User: The target is a bacterial stress-response A/B barrel domain-containing protein.

Target sequence: MIRHCVFIRFKPTISPAYKAELFNEIDSLKDRLPGMAAVHIGTNVSPEEGMDKGFGDGFIVDFEDSFSRDAYLADPEHRETGARLVAAAEGGIAGILVYDLETDD

Starting nanobody, numbered sequentially along the chain: EVQLVESGGGVVQPGGSLRLSCAASGFLHGDNMMYWYRQAAGIERELIATINSKGSAAYVDSVKGRFTISRDNSENTMYLQMNSLRAEDTGLYYCARIDGPLFLGDYWGQGTLVTVSS

Computed backbone of the complex, before any changes:
């Protein structure tokens, strides 16, 4: 299983409604893309103050395998939503942290 | 500008083999993913194989164990070795380079035709 983690430092002008819109677009892809098992959306709730480096919002996608993750990355709808995420992030790609974990489950 | 050219398609009998090549030219930045798609008549393009810049590969289930993707970064060339070909593999095969969010480039070849018939 691949856990595709995406954490975002949004520009301060980005509304909560727009954040939800972007994240719901990502979530909706699981209805169409094979092997996209789950999407976990949220904000940072860690009590370890100051350790998130401003990346306070994000999502995690659980993929069955690396092919499913690669198909998601290549998907045109994902790429359009991704471009809007980059545009909404503070400093563009500097405000987006991507980290993929390979797990046994 | 980035250009991709496929070659190696042709007519082959069921059970046969073909090796497709995808030569890339133009400006190529660092980390990139390379892809093979195929398209049978009247249906949408299907992603069949992926390879990252380090040579790690992934496959759709219908070709796993029969097809092998590889790349030679020194020649900017990607390959698809297709073994145990079936009639269902007939179609137009495209290579693609799809860049990440910093560079939103989609680069596609013209396609090379593979026909599997007895």
């Amino acid at each position: 299983m691949i856990r595709h983690c995406v954490f975002i430092r949004f520009k301060p002008t980005i509304s909560p409604a727009y954040k939800a819109e972007l994240f719901n677009e990502i979530d909706s892809l699981k209805d169409r893309l094979p092997g996209m098992a789950a999407v976990h959306i949220g904000t940072n709730v860690s009590p370890e103050e100051g350790m998130d480096k401003g990346f306070g919002d994000g999502f995690i996608v659980d993929f069955e395998d690396s092919f499913s993750r690669d198909a998601y990355l290549a998907d045109p709808e994902h790429r359009e939503t991704g471009a809007r995420l980059v545009a909404a992030a503070e400093g563009g790609i500097a405000g987006i942290l991507v980290y993929d974990l390979e797990t046994d489950d | 500008e980035v250009q991709l050219v496929e070659s190696g398609g042709g007519v082959v009998q069921p059970g046969g083999s073909l090796r497709l090549s995808c030569a890339a030219s133009g400006f190529l930045h660092g980390d990139n993913m390379m892809y093979w798609y195929r398209q049978a008549a009247g249906i949408e393009r299907e992603l069949i194989a992926t390879i990252n810049s380090k040579g790690s590969a992934a496959y759709v289930d219908s070709v796993k164990g029969r097809f092998t993707i590889s790349r030679d970064n020194s020649e900017n060339t990607m390959y698809l070795q297709m073994n145990s070909l079936r009639a269902e593999d007939t179609g137009l095969y495209y290579c693609a380079r799809i860049d990440g969010p910093l560079f939103l480039g989609d680069y596609w070849g013209q396609g090379t035709l593979v026909t599997v018939s007895s």

Reply: All the structures and changes in binding here are predictions, not measurements.

User: What does p.Leu104Phe do in the nanobody's CDR3?

Reply: It ranks about level with the starting design, which remains the baseline. Leu104 has no stable contact, whereas Phe104 makes a backbone hydrogen bond to target Arg79. Binder Ala58 and Leu102 also gain contact with target Ser66 and Val86, respectively, but binder Asp99 loses its backbone bond to Arg79, so the changes may cancel out.

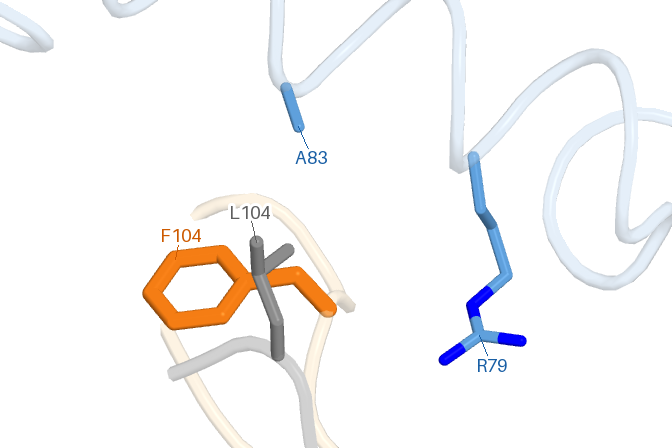
Close-up of p.Leu104Phe, with the old side chain gray, the new one orange, and target Arg79 and Ala83 blue. Only one of the repeated predictions is pictured each time, with dashes for its possible hydrogen bonds; a bond that most other predictions lack is treated as absent in the text.

User: And p.Tyr35His, in CDR1?

Reply: This variant ranks far lower. Tyr35 rests against target Ala74, and with histidine the complex cannot be placed reliably. The smaller, more polar ring may fit poorly, but there are no dependable new contacts to judge from.

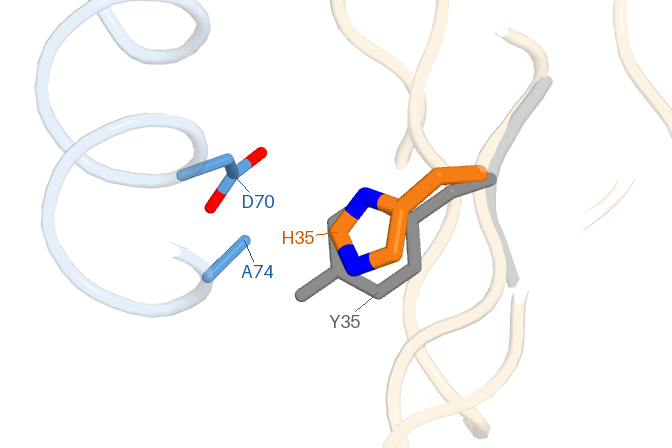
The p.Tyr35His substitution beside target Asp70 and Ala74.

User: How does p.Asp106Ile fare in CDR3?

Reply: It is far superior by the score and becomes the baseline. Asp106 forms a salt bridge with target Arg79, while isoleucine packs against that residue. Binder Tyr35 gains packing on target Asp70 and a hydrogen bond to its backbone, and binder Leu104 reaches target Gly82, although binder Ile98 and Asp99 lose their Arg79 contacts. Arginine's hydrocarbon stem can suit a nonpolar partner, and this pairing may let the surrounding loops settle better.

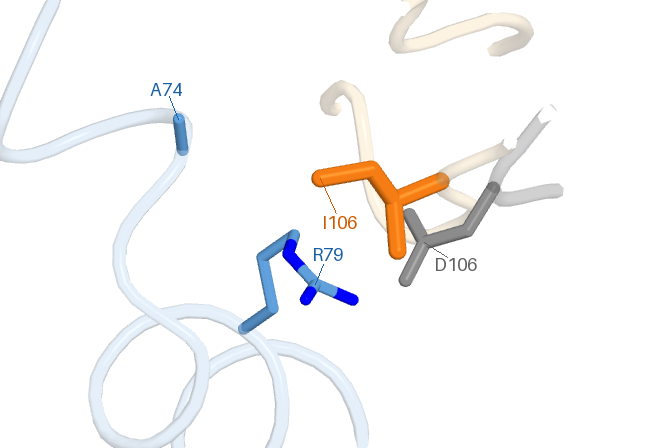
The p.Asp106Ile substitution with target Ala74 and Arg79.

User: What about p.Leu102Asn together with p.Gly105Ala?

Reply: The pair ranks higher, and both CDR3 substitutions join the baseline. Leu102 lies against target Val86 and Ile93, whereas Asn102 only grazes Ile93. Gly105 brushes target Arg79, and Ala105 makes no lasting contact. These contacts do not explain the gain, and neither substitution can be credited alone.

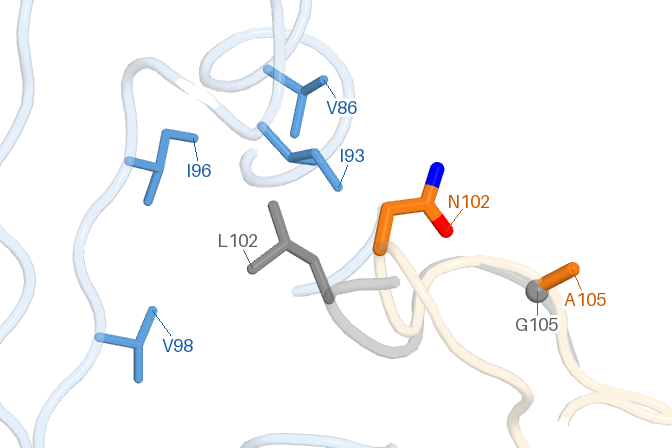
The p.Leu102Asn and p.Gly105Ala substitutions with target Val86, Ile93, Ile96 and Val98.

User: What happens with p.Ile98Leu?

Reply: By the model, this variant is more likely to bind, so it is the new baseline. The CDR3 side chain switches from target Ala74 to Leu73. Leucine is the same size as isoleucine but branches farther from the backbone, which may suit this nonpolar part of the helix.

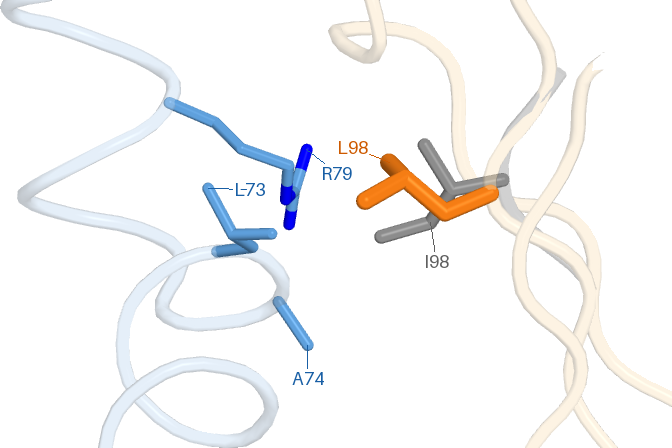
The p.Ile98Leu substitution near target Leu73, Ala74 and Arg79.

User: And p.Tyr35Ala with p.Thr50Ser?

Reply: Together they rank far below the baseline. Ala35 loses tyrosine's packing on target Asp70 and Ala74, along with its bond to the Asp70 backbone. In CDR2, Ser50 keeps threonine's hydrogen bond and packing with Asp70 but loses target Phe67, plausibly for lack of a methyl group. Binder Leu98 shifts from target Leu73 to Ala74, and new contacts elsewhere apparently do not compensate. Either substitution could be responsible.

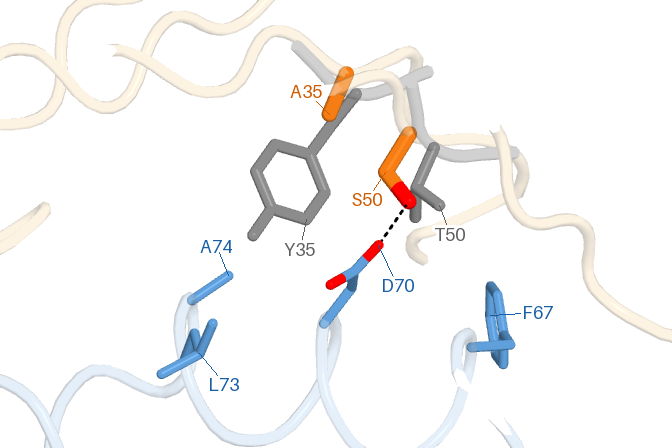
The p.Tyr35Ala and p.Thr50Ser substitutions with target Phe67, Asp70, Leu73 and Ala74.

User: How about p.Met33His with p.Thr50Trp?

Reply: That combination is far inferior by the score. In the baseline, Met33 of CDR1 lies against target Asp70, while Thr50 hydrogen-bonds to Asp70 and touches target Phe67. The variant has no trustworthy binding arrangement. Tryptophan may crowd the helix, though its effect cannot be separated from histidine's.

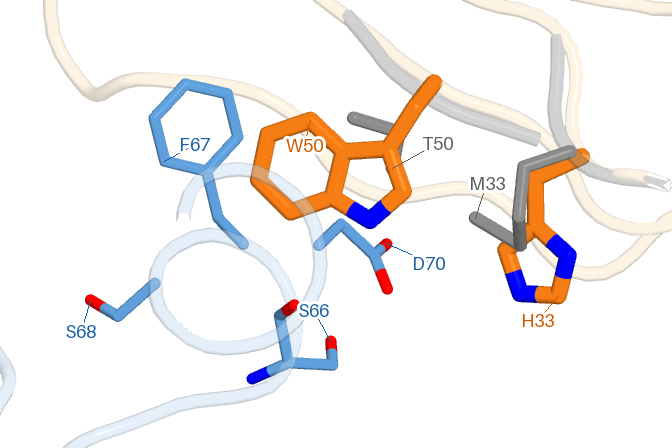
The p.Met33His and p.Thr50Trp variant laid onto the baseline's pose, with target Ser66, Phe67, Ser68 and Asp70.

User: What do p.Tyr35Asn and p.Leu98Gln do together?

Reply: They make binding far less likely, by the model. Asn35 loses tyrosine's hold on target Asp70 and scarcely reaches Ala74. Gln98 trades packing on target Leu73 for a hydrogen bond to its backbone and contact with Ala74. Binder Met33, Thr50 and Pro101 each lose some packing too, suggesting that the new polar bond cannot offset a looser overall fit.

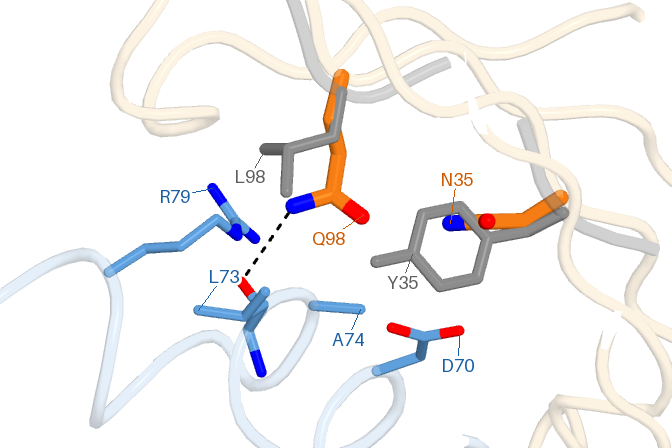
The p.Tyr35Asn and p.Leu98Gln substitutions with target Asp70, Leu73, Ala74 and Arg79.

User: And p.Phe103Tyr, in CDR3?

Reply: It is about equal by the score, and the baseline keeps phenylalanine. Both rings only skim target Leu73 and Arg79, so the added hydroxyl probably has little to act on.

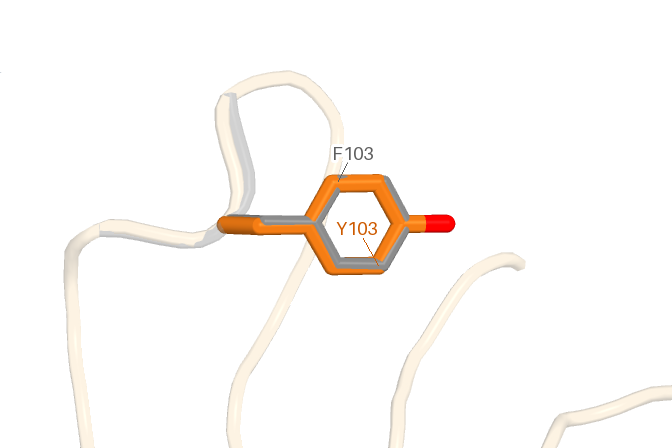
The p.Phe103Tyr substitution, with no target residue close enough to be drawn.

User: How does p.Tyr35Trp fare?

Reply: It ranks far lower. Trp35 still meets target Ala74 but loses both the packing and the hydrogen bond at Asp70. Binder Leu98, Pro101 and Leu104 also lose their packing on target Leu73, Ile93 and Arg79, respectively. An aromatic ring alone seems insufficient here, and tyrosine's shape and hydroxyl may both matter.

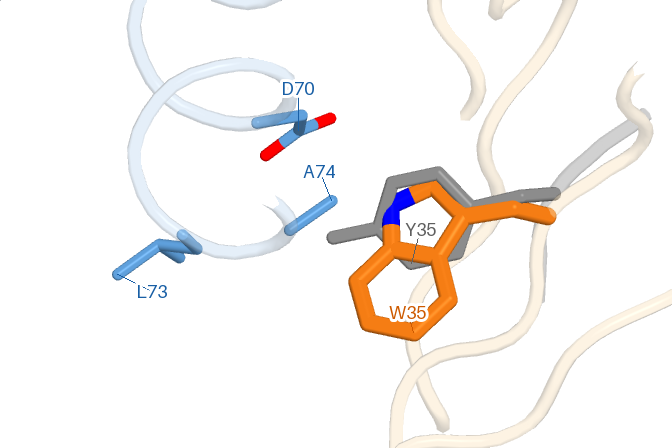
The p.Tyr35Trp substitution beside target Asp70, Leu73 and Ala74.

User: What about p.Leu104Trp?

Reply: The model makes this variant far less likely to bind. In the current baseline, Leu104 has a backbone hydrogen bond to target Arg79 and nestles against Arg79, Gly82 and Ala83. Tryptophan keeps the bond and the Ala83 contact, but exchanges the other packing for target Val86. Its broad, rigid ring may fit this stretch of helix less closely.

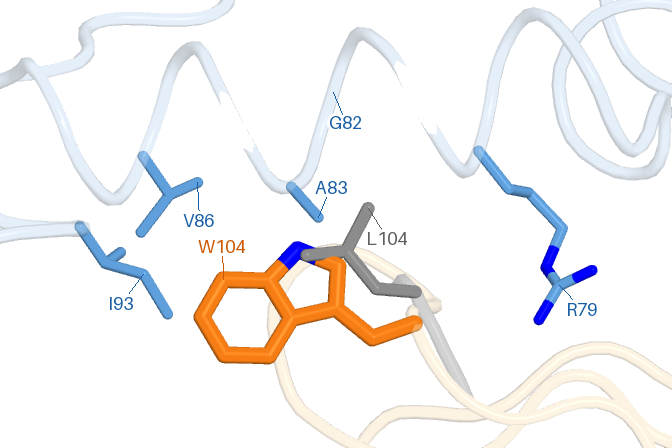
The p.Leu104Trp substitution with target Arg79, Gly82, Ala83, Val86 and Ile93.

User: And p.Pro101Ile, in the same loop?

Reply: By the score, it is far inferior. Both residues sit against target Ile93, so the contacts leave the drop unexplained. Proline restricts the backbone and may hold CDR3 in a useful shape.

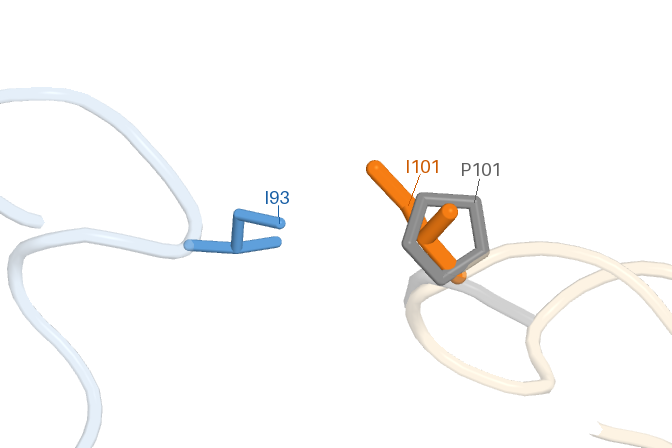
The p.Pro101Ile substitution next to target Ile93.

User: What does p.Ile106Leu do?

Reply: The ranking is essentially unchanged, and isoleucine stays. Both side chains pack against target Arg79, which suggests that either branching pattern serves at this size.

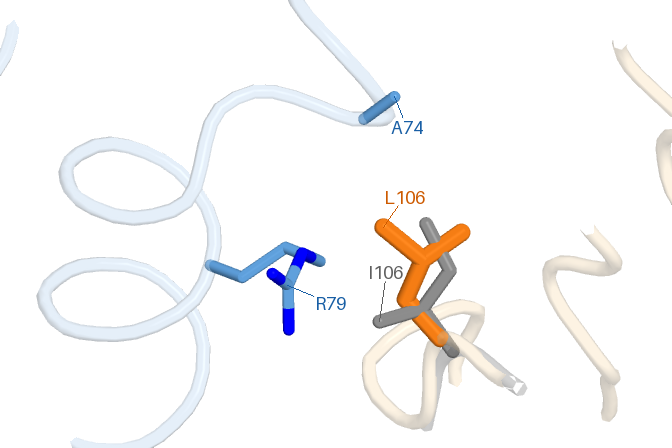
The p.Ile106Leu substitution with target Ala74 and Arg79.

User: How about p.Met33Leu with p.Gly100Phe?

Reply: This variant ranks lower than the baseline. Leu33 preserves the contact with target Asp70, and Phe100 lightly touches target Leu73, where glycine has no consistent partner. Binder Phe103 and Ile106 gain target Val86 and Ala74, respectively, while binder Leu104 loses its packing on Arg79. Replacing glycine may reshape CDR3, but neither substitution is tested alone.

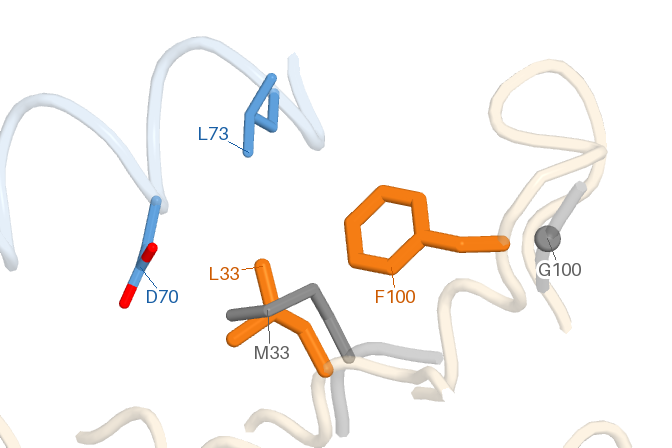
The p.Met33Leu and p.Gly100Phe substitutions with target Asp70 and Leu73.

User: What happens with p.Thr50Tyr and p.Ala58Phe, both in CDR2?

Reply: Binding is far less likely, by the model. Thr50 and Ala58 both lie against target Phe67, with Thr50 also bonding to Asp70, and the variant yields no reliable complex. Two added rings may be too bulky for this close approach.

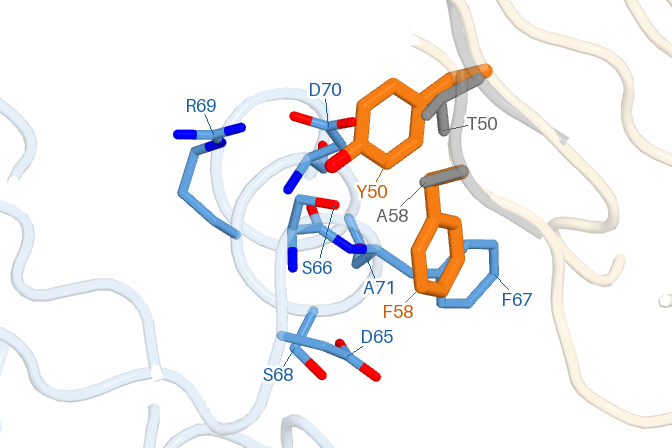
The p.Thr50Tyr and p.Ala58Phe variant laid onto the baseline's pose, with target residues Asp65 through Ala71.

User: And p.Tyr59Phe with p.Ile106Trp?

Reply: The pair ranks far lower. Position 59 in CDR2 has only glancing contact with target Phe67, whichever ring it carries. Trp106 keeps target Arg79 and adds Ala74, but binder Thr50 loses Phe67. The tryptophan might tilt the binder, although a cost from removing the Tyr59 hydroxyl cannot be excluded.

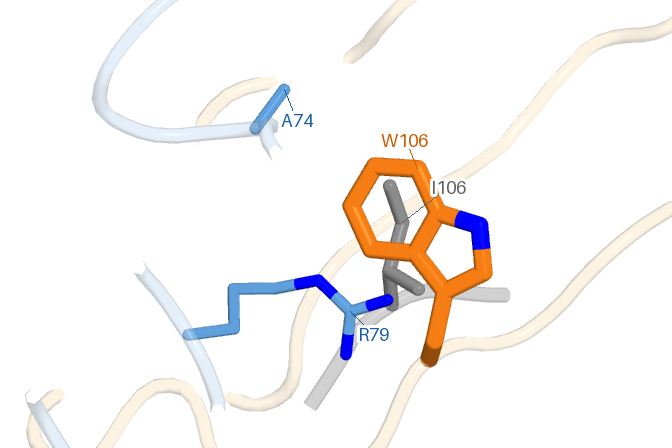
The p.Ile106Trp substitution with target Ala74 and Arg79.

User: Which design ranks highest overall?

Reply: The one carrying p.Ile98Leu, p.Leu102Asn, p.Gly105Ala and p.Asp106Ile, all in CDR3. It ranks far higher than the start, and its interface is predicted with confidence.

Its sequence is: EVQLVESGGGVVQPGGSLRLSCAASGFLHGDNMMYWYRQAAGIERELIATINSKGSAAYVDSVKGRFTISRDNSENTMYLQMNSLRAEDTGLYYCARLDGPNFLAIYWGQGTLVTVSS

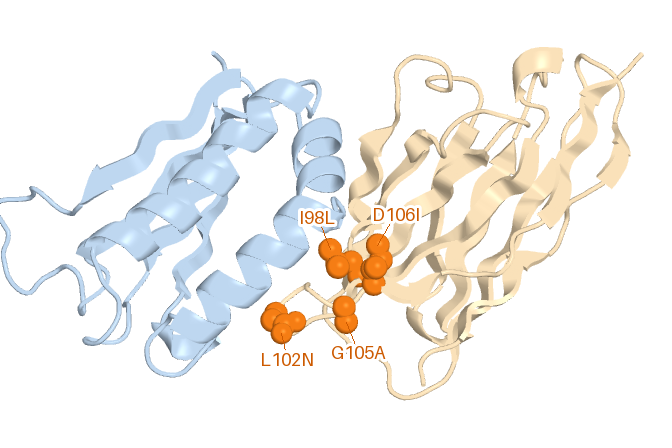
The whole final complex, with the target pale blue, the binder pale orange, and side chains that differ from the start as orange spheres.

User: What does this target want from a binder?

Reply: The predictions favor close, largely nonpolar packing on its helices, supported by hydrogen bonds. Around target Phe67, Asp70 and Ala74, they favor tyrosine at binder position 35, bonded to the Asp70 backbone, and a compact threonine at 50 that both bonds and packs. Binder Met33 adds contact with Asp70, while Ala58 and the framework residues Leu47 and Val60 cover Phe67, though their individual importance is untested.

In CDR3, they favor leucine at 98 against target Leu73, proline at 101 against Ile93, leucine at 104 along Arg79, Gly82 and Ala83, and isoleucine or leucine at 106 against Arg79. Binder Asn102 and Ala105 are favored as a pair, despite making little contact.

The predictions argue against replacing binder Tyr35 or Pro101, putting tryptophan at 104, or keeping aspartate at 106 just for its salt bridge. Large aromatics at 50, 58, 100 and 106 also look unfavorable, although that evidence comes only from paired substitutions.